Biochemist: The target is a DUF433 domain-containing protein from Halobacteria.

Target sequence: MTIVADEDILGGEPRVEGTRIGVRHIAGKVVSGGQTPAYVADQYDISLASVYEALSYYYANLEEMKGFERENAEAFERVHDDGLQPKEPVS

Starting minibinder: ERWIAFHFDEKDKEGKERFLRLAKKLGIEPYRTDDPNVYFVKVADLKKLASAKQELRKEFIAYPNFAYDHDTGKPIKDKQDYILKLIQ

Predicted starting complex, target first:
Amino acid sequence: MTIVADEDILGGEPRVEGTRIGVRHIAGKVVSGGQTPAYVADQYDISLASVYEALSYYYANLEEMKGFERENAEAFERVHDDGLQPKEPVS
Amino acid sequence: ERWIAFHFDEKDKEGKERFLRLAKKLGIEPYRTDDPNVYFVKVADLKKLASAKQELRKEFIAYPNFAYDHDTGKPIKDKQDYILKLIQ
Repeated sequence: MTIVADEDILGGEPRVEGTRIGVRHIAGKVVSGGQTPAYVADQYDISLASVYEALSYYYANLEEMKGFERENAEAFERVHDDGLQPKEPVS
Repeated sequence: ERWIAFHFDEKDKEGKERFLRLAKKLGIEPYRTDDPNVYFVKVADLKKLASAKQELRKEFIAYPNFAYDHDTGKPIKDKQDYILKLIQ
């Protein structure tokens, strides 16, 4: 497994190849959340090697990763500020 | 009624389409909004994920770019953790 980035997936965030699991998501669970890499690997159904590759990428690219966190927070603020309401079901 | 809002990156048309298709398969009914990239789902409907196979739950949660609790206005930082706690 390798870490890849595609503009059309997760807004270009680095992710585990073949999945929609981002480096930021794995780092959030391990670094911030205190979960073990083995637990996270089992929870996401990915290899332990992939978790460690994601963590390696995270620590090697801290400014890039902070940038994605900021972009996600800004997107949330724009959407939240719109005051959206549920309208009709998708049928 | 309690709602979770799911957002999709405008460039990720496939993710939105797969999310909607899987919601229909699971009996979950998303609601449209004025933003074509945001759908609301009732919390009661999300509890239907409790009877879904694990791979389908993971897939459903993985498609949205982000989610937030509409009633509190708070972002859901870890969608998978949120759903796991909801259905336990």

Structural biologist: The structures are computed, and every outcome comes from comparing predicted interfaces, not from measurement.

Biochemist: What does D78E do in the binder?

Structural biologist: D78 forms a salt bridge with target K29. The mutant ranks lower. Its placement on the target is uncertain, so I can only suggest that the longer acid fits this spot less well.

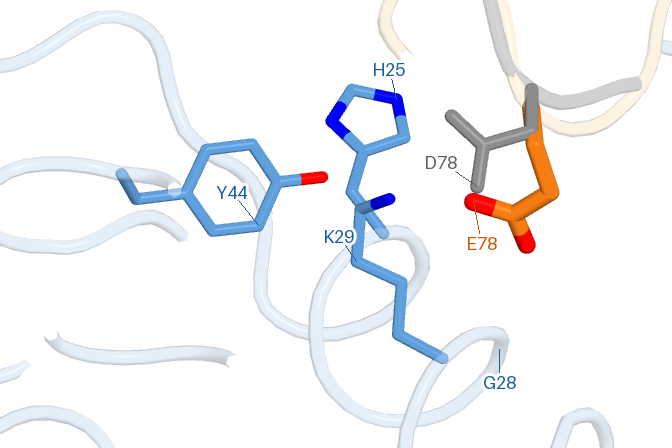
D78E laid onto the earlier pose near target K29, with the old side chain gray, the new one orange and target residues blue. Throughout, dashed lines are the polar contacts of just the one model drawn; the description keeps to bonds found in a majority of the models.

Biochemist: And P75R?

Structural biologist: This loop proline rests against target F76. Arginine ranks higher and becomes the template for further mutations. It keeps that contact and hydrogen-bonds to target N72, which probably outweighs the nearby positive charge of target R24.

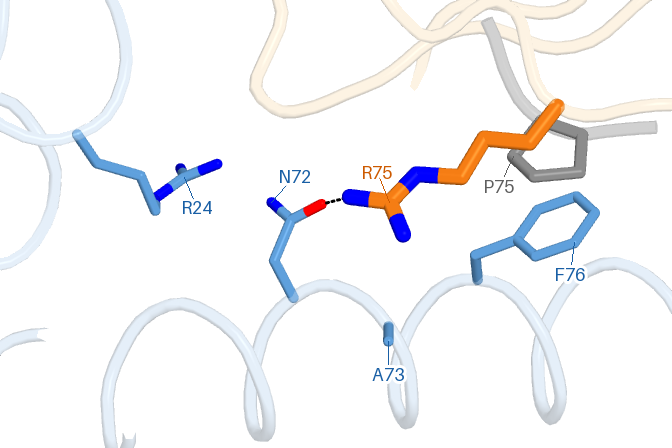
P75R with target R24, N72, A73 and F76.

Biochemist: What about K58N with Q80H?

Structural biologist: Both sit in helices. K58 hydrogen-bonds to the target backbone at D42 and Q43, while Q80 bonds to target Q43 and touches Y44. The pair ranks higher and is carried forward. N58 retains the Q43 backbone bond, and H80 bonds to target K29 while nestling against K29, Q43 and Y44. Binder D81 also gains a salt bridge to K29. Either mutation could be responsible.

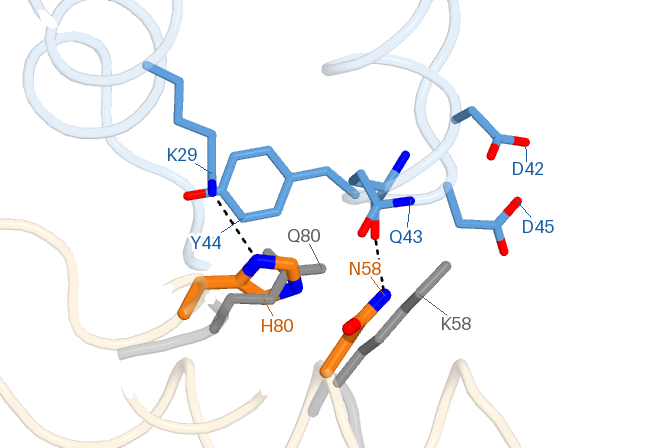
K58N and Q80H with target K29, D42, Q43 and Y44.

Biochemist: How does G73H fare?

Structural biologist: The loop glycine only grazes target F76 and H80. Histidine ranks lower. It leans on target H80, but binder F66 loses target V79 and binder R75 loses its N72 bond, suggesting that the bulk disturbs its neighbors.

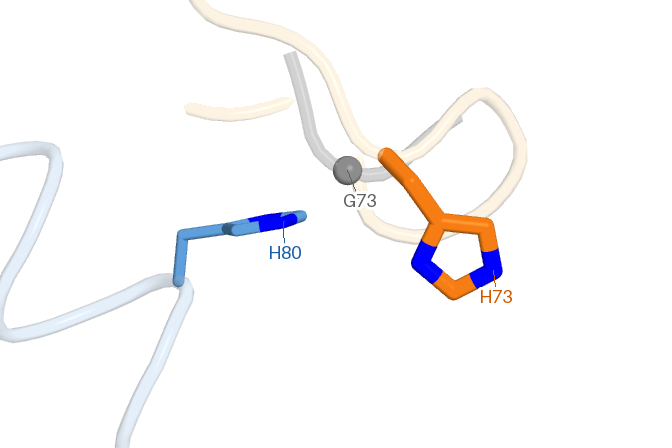
G73H beside target H80.

Biochemist: What happens with D12I?

Structural biologist: D12, in a loop, touches target D8 and forms a salt bridge with R20. This mutant ranks far lower. Isoleucine touches target G11 but cannot pair with arginine, a likely cause. Binder K11 also loses its bridge to target E7.

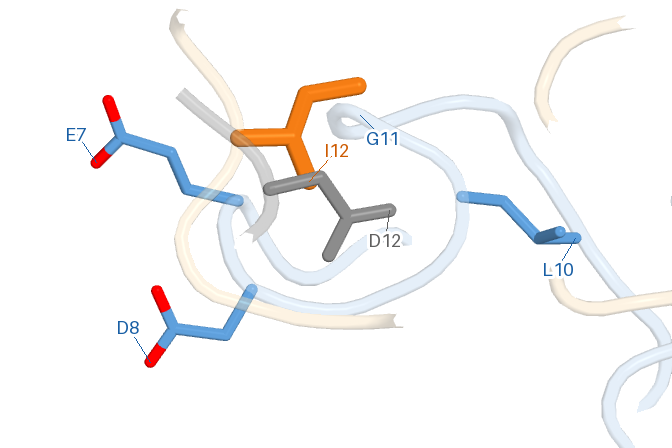
D12I near target E7, D8 and G11, with the old binder laid onto the new pose.

Biochemist: And F66L?

Structural biologist: From its strand, F66 contacts target N72, A75, F76 and V79. Leucine ranks about level, so the template keeps phenylalanine. The smaller side chain still covers A75 and F76, apparently enough hydrophobic contact here.

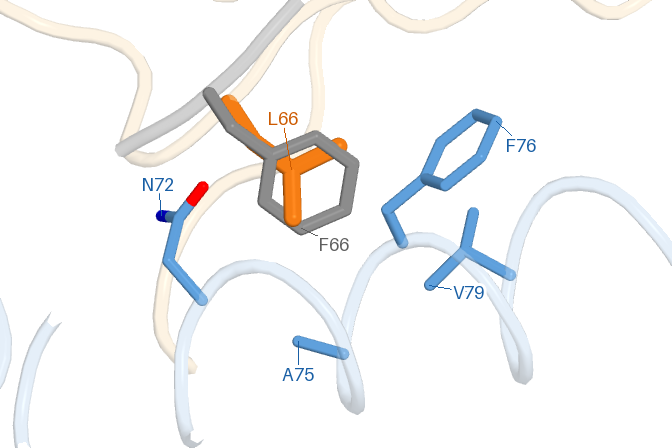
F66L with target N72, A75, F76 and V79.

Biochemist: What of D35E with V38F?

Structural biologist: Loop residue D35 and strand residue V38 both touch target L84, and D35 lies near the like-charged target D82. Together the mutations rank far lower. E35 remains near that charge, and F38 reaches target V79 while binder H7 and F66 lose it. The ring may crowd them out, though its effect isn't isolated.

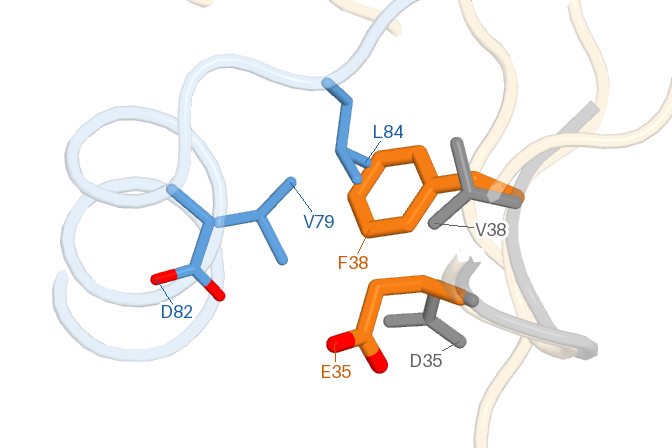
D35E and V38F with target V79, D82 and L84.

Biochemist: How about K79S?

Structural biologist: This helical lysine just brushes target H25. Serine ranks lower. It has no lasting target contact, and the small shifts elsewhere don't explain the drop.

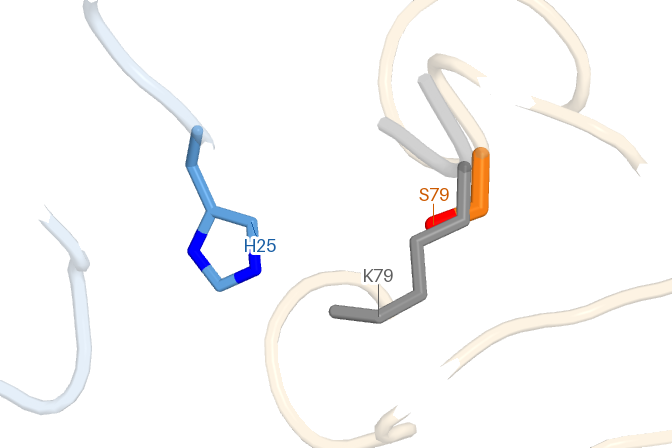
K79S near target H25.

Biochemist: And L56A with F66Y?

Structural biologist: Helical L56 makes no consistent target contact, while F66 covers the patch around target F76. The combination ranks far lower. Y66 keeps target A75, F76 and V79 but loses N72, and A56 stays off the interface. Alanine might weaken the binder's own packing, or the hydroxyl might suit the patch poorly.

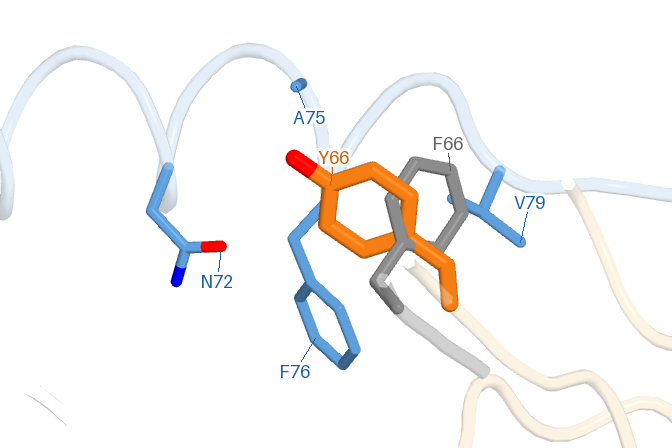
F66Y with target N72, A75, F76 and V79.

Biochemist: What do R75Y and K79R do together?

Structural biologist: In the template, R75 pairs with target E69, bonds to N72 and touches A73 and F76; K79 skims target H25. The mutant ranks far lower. Y75 retains only F76, and R79 still hardly reaches H25. Losing the polar contacts of R75 plausibly hurts, though K79R may contribute.

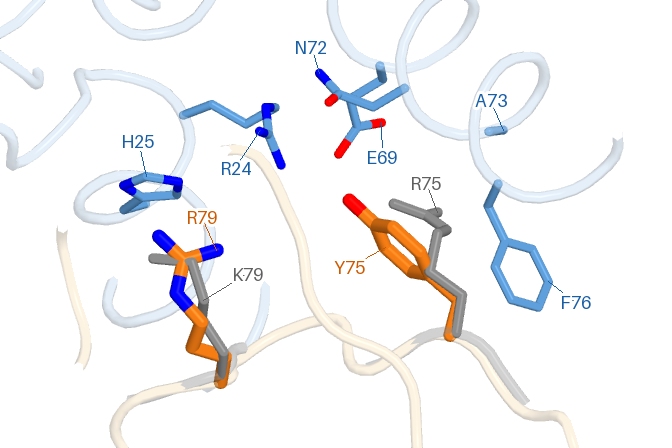
R75Y and K79R with target H25, E69, N72 and F76.

Biochemist: What about D12W?

Structural biologist: The aspartate touches target D8 and pairs with R20. Tryptophan ranks far lower. It bonds to the D8 backbone and spreads over target D8, I9, L10 and R20, but that broader contact seemingly cannot replace the salt bridge.

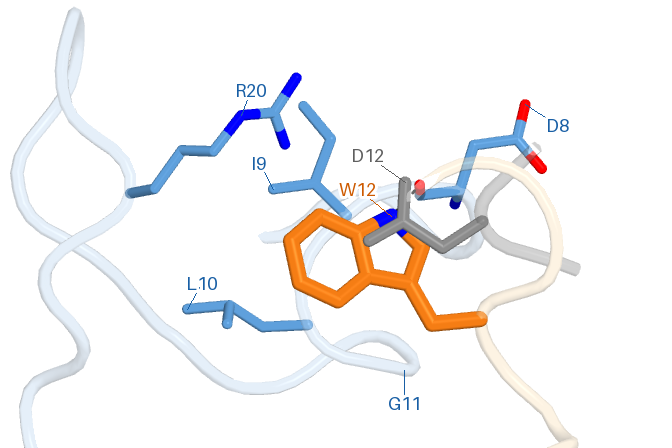
D12W with target D8, I9, L10 and R20.

Biochemist: And Y63N?

Structural biologist: Helical Y63 lies against target R20 and bonds to it through its own backbone. Asparagine ranks higher and joins the template. It hydrogen-bonds to R20, and a small polar group may suit that arginine better than a ring, even though binder D12 and D81 lose some contacts.

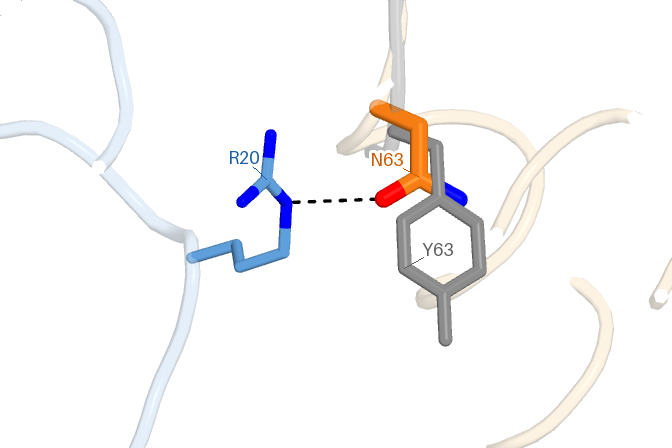
Y63N beside target R20.

Biochemist: How does R32S compare?

Structural biologist: R32, in a loop, pairs its backbone with that of target K87 and E88, and touches E88 and V90. The ranking is essentially unchanged, and R32 stays. Serine preserves those backbone bonds and adds a bond to the E88 backbone, so the main chain probably matters most here.

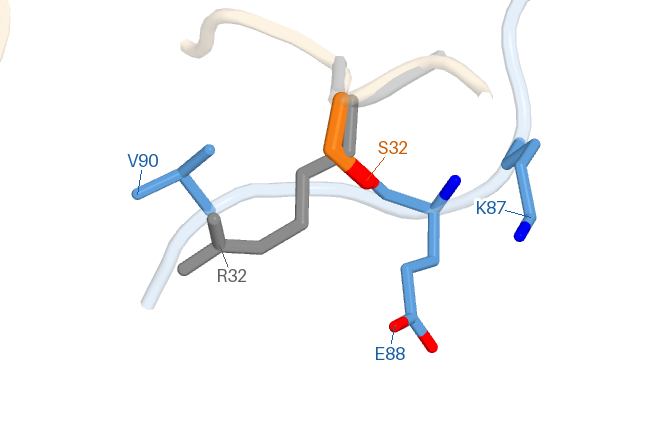
R32S with target K87, E88 and V90.

Biochemist: What about L84E in the binder?

Structural biologist: That helical leucine sits against target Q43. With glutamate, the design ranks lower. The contact disappears, perhaps because a charged group prefers water to packing there.

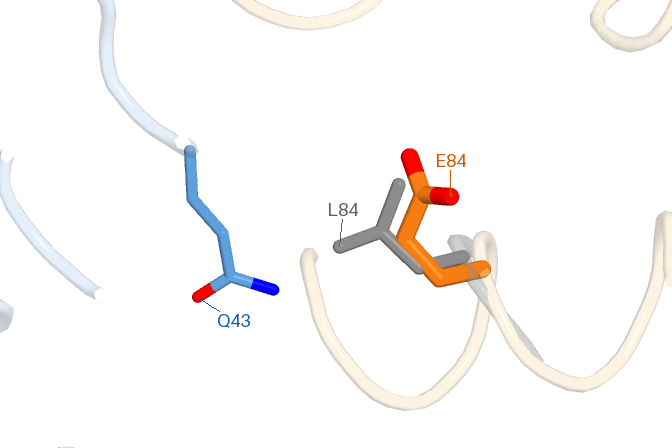
Binder L84E near target Q43.

Biochemist: And F40Y?

Structural biologist: Strand residue F40 lies against target L84, Q85 and P86. Tyrosine ranks lower. It gains a bond to the L84 backbone but loses Q85, and the bond may not repay the cost of taking a hydroxyl out of water.

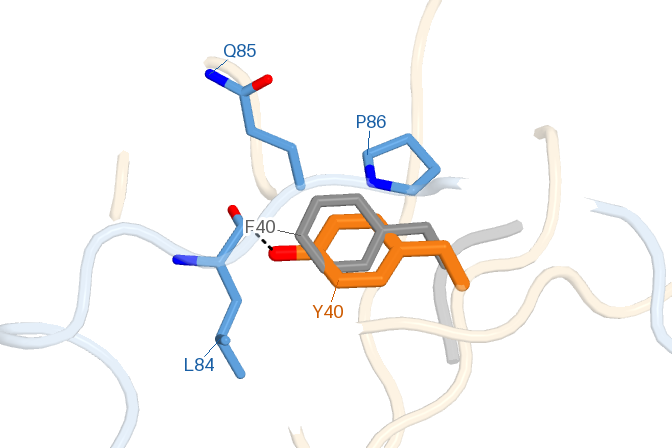
F40Y with target L84, Q85 and P86.

Biochemist: What does D12P do?

Structural biologist: In this template, D12 has just its salt bridge to target R20. Proline ranks far lower. It touches target D8 but, like isoleucine and tryptophan, gives up the bridge, pointing to the missing charge as the shared problem.

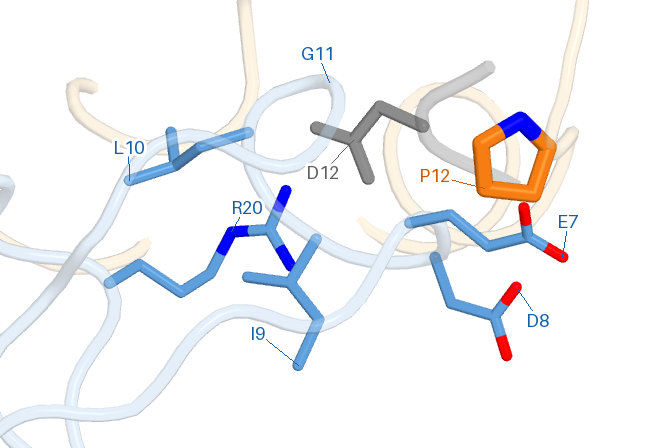
D12P with target D8 and R20.

Biochemist: How about E29T with P64I?

Structural biologist: Both are loop positions: E29 touches target P89, and P64 has no persistent target contact. This mutant ranks higher and becomes the template. T29 still touches P89, and I64 stays off the interface. Elsewhere, binder Q54 gains contacts with target Q43 and D45, and binder D81 regains its K29 bridge. The benefit may be indirect, and neither mutation can be credited alone.

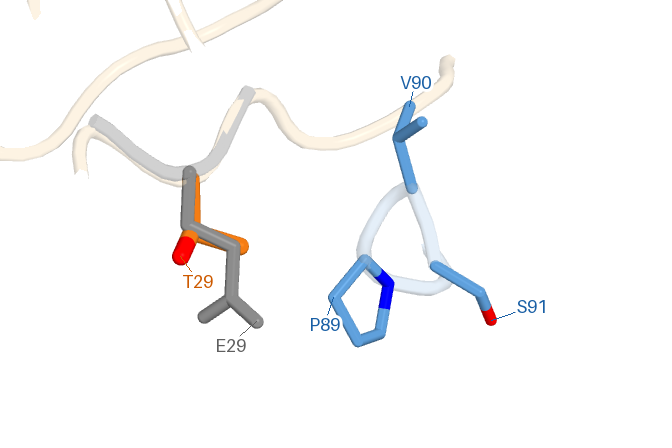
E29T with target P89, V90 and S91.

Biochemist: And P30V with R75P?

Structural biologist: Loop residue P30 touches target V90 and shares a backbone bond with it; R75 engages target N72, A73 and F76. The pair ranks lower. V30 keeps only the backbone bond, and P75 only F76. Undoing the earlier arginine gain probably contributes.

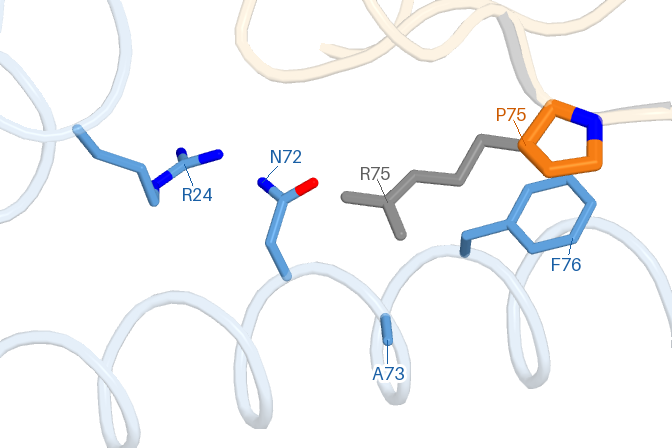
R75P with target R24, N72, A73 and F76.

Biochemist: What happens with Y31M and Q54E?

Structural biologist: Y31, in a loop, contacts target P86, E88 and P89. Helical Q54 bonds to target D45 and the backbone of D42 and Q43. This design ranks lower. M31 keeps the same partners, but E54 loses its bonds, and binder D81 loses target K29 and Q35. Repulsion between E54 and the target's aspartates is plausible, though methionine may also matter.

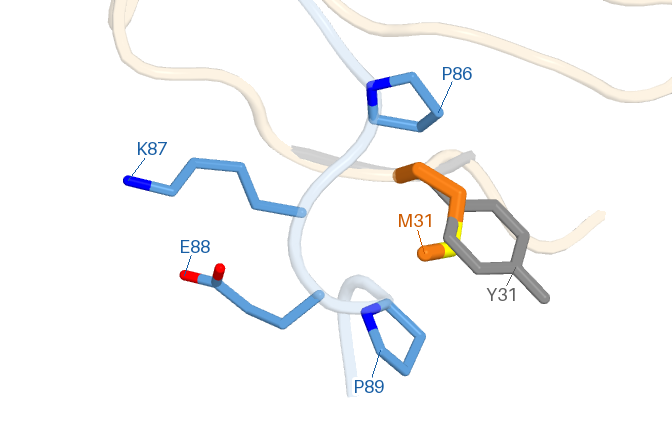
Y31M with target P86, E88 and P89.

Biochemist: Which design ranks highest overall?

Structural biologist: The template carrying E29T, K58N, Y63N, P64I, P75R and Q80H. It ranks far higher than the start, and its interface is predicted with confidence.

Final sequence: ERWIAFHFDEKDKEGKERFLRLAKKLGITPYRTDDPNVYFVKVADLKKLASAKQELRNEFIANINFAYDHDTGKRIKDKHDYILKLIQ

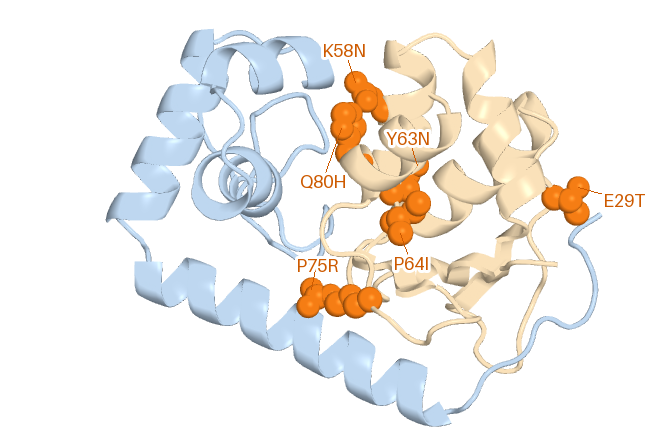
The final complex, with the target pale blue, the binder pale orange and side chains changed from the start as orange spheres.

Biochemist: So what does this target want from a binder?

Structural biologist: The predictions favor well-placed polar partners: aspartate at binder position 12 and asparagine at 63 for target R20, aspartate at 78 for target K29, and arginine at 75 reaching target N72 while covering F76. Binder Q54, N58, H80 and D81 together serve the target surface around K29 and Q43, where leucine at binder position 84 is preferred to an acid.

They also favor nonpolar packing, with phenylalanine at 40 against target L84 through P86, and phenylalanine or leucine at 66 against target A75 and F76. Binder positions 30 and 32 hold the target's tail through backbone bonds, with either arginine or serine tolerated at 32.

Above all, the predictions argue against removing the charge at 12. They also disfavor glutamate at 78, histidine at 73, serine at 79 and tyrosine at 40. An added contact is no gain in itself when it displaces a better-matched one.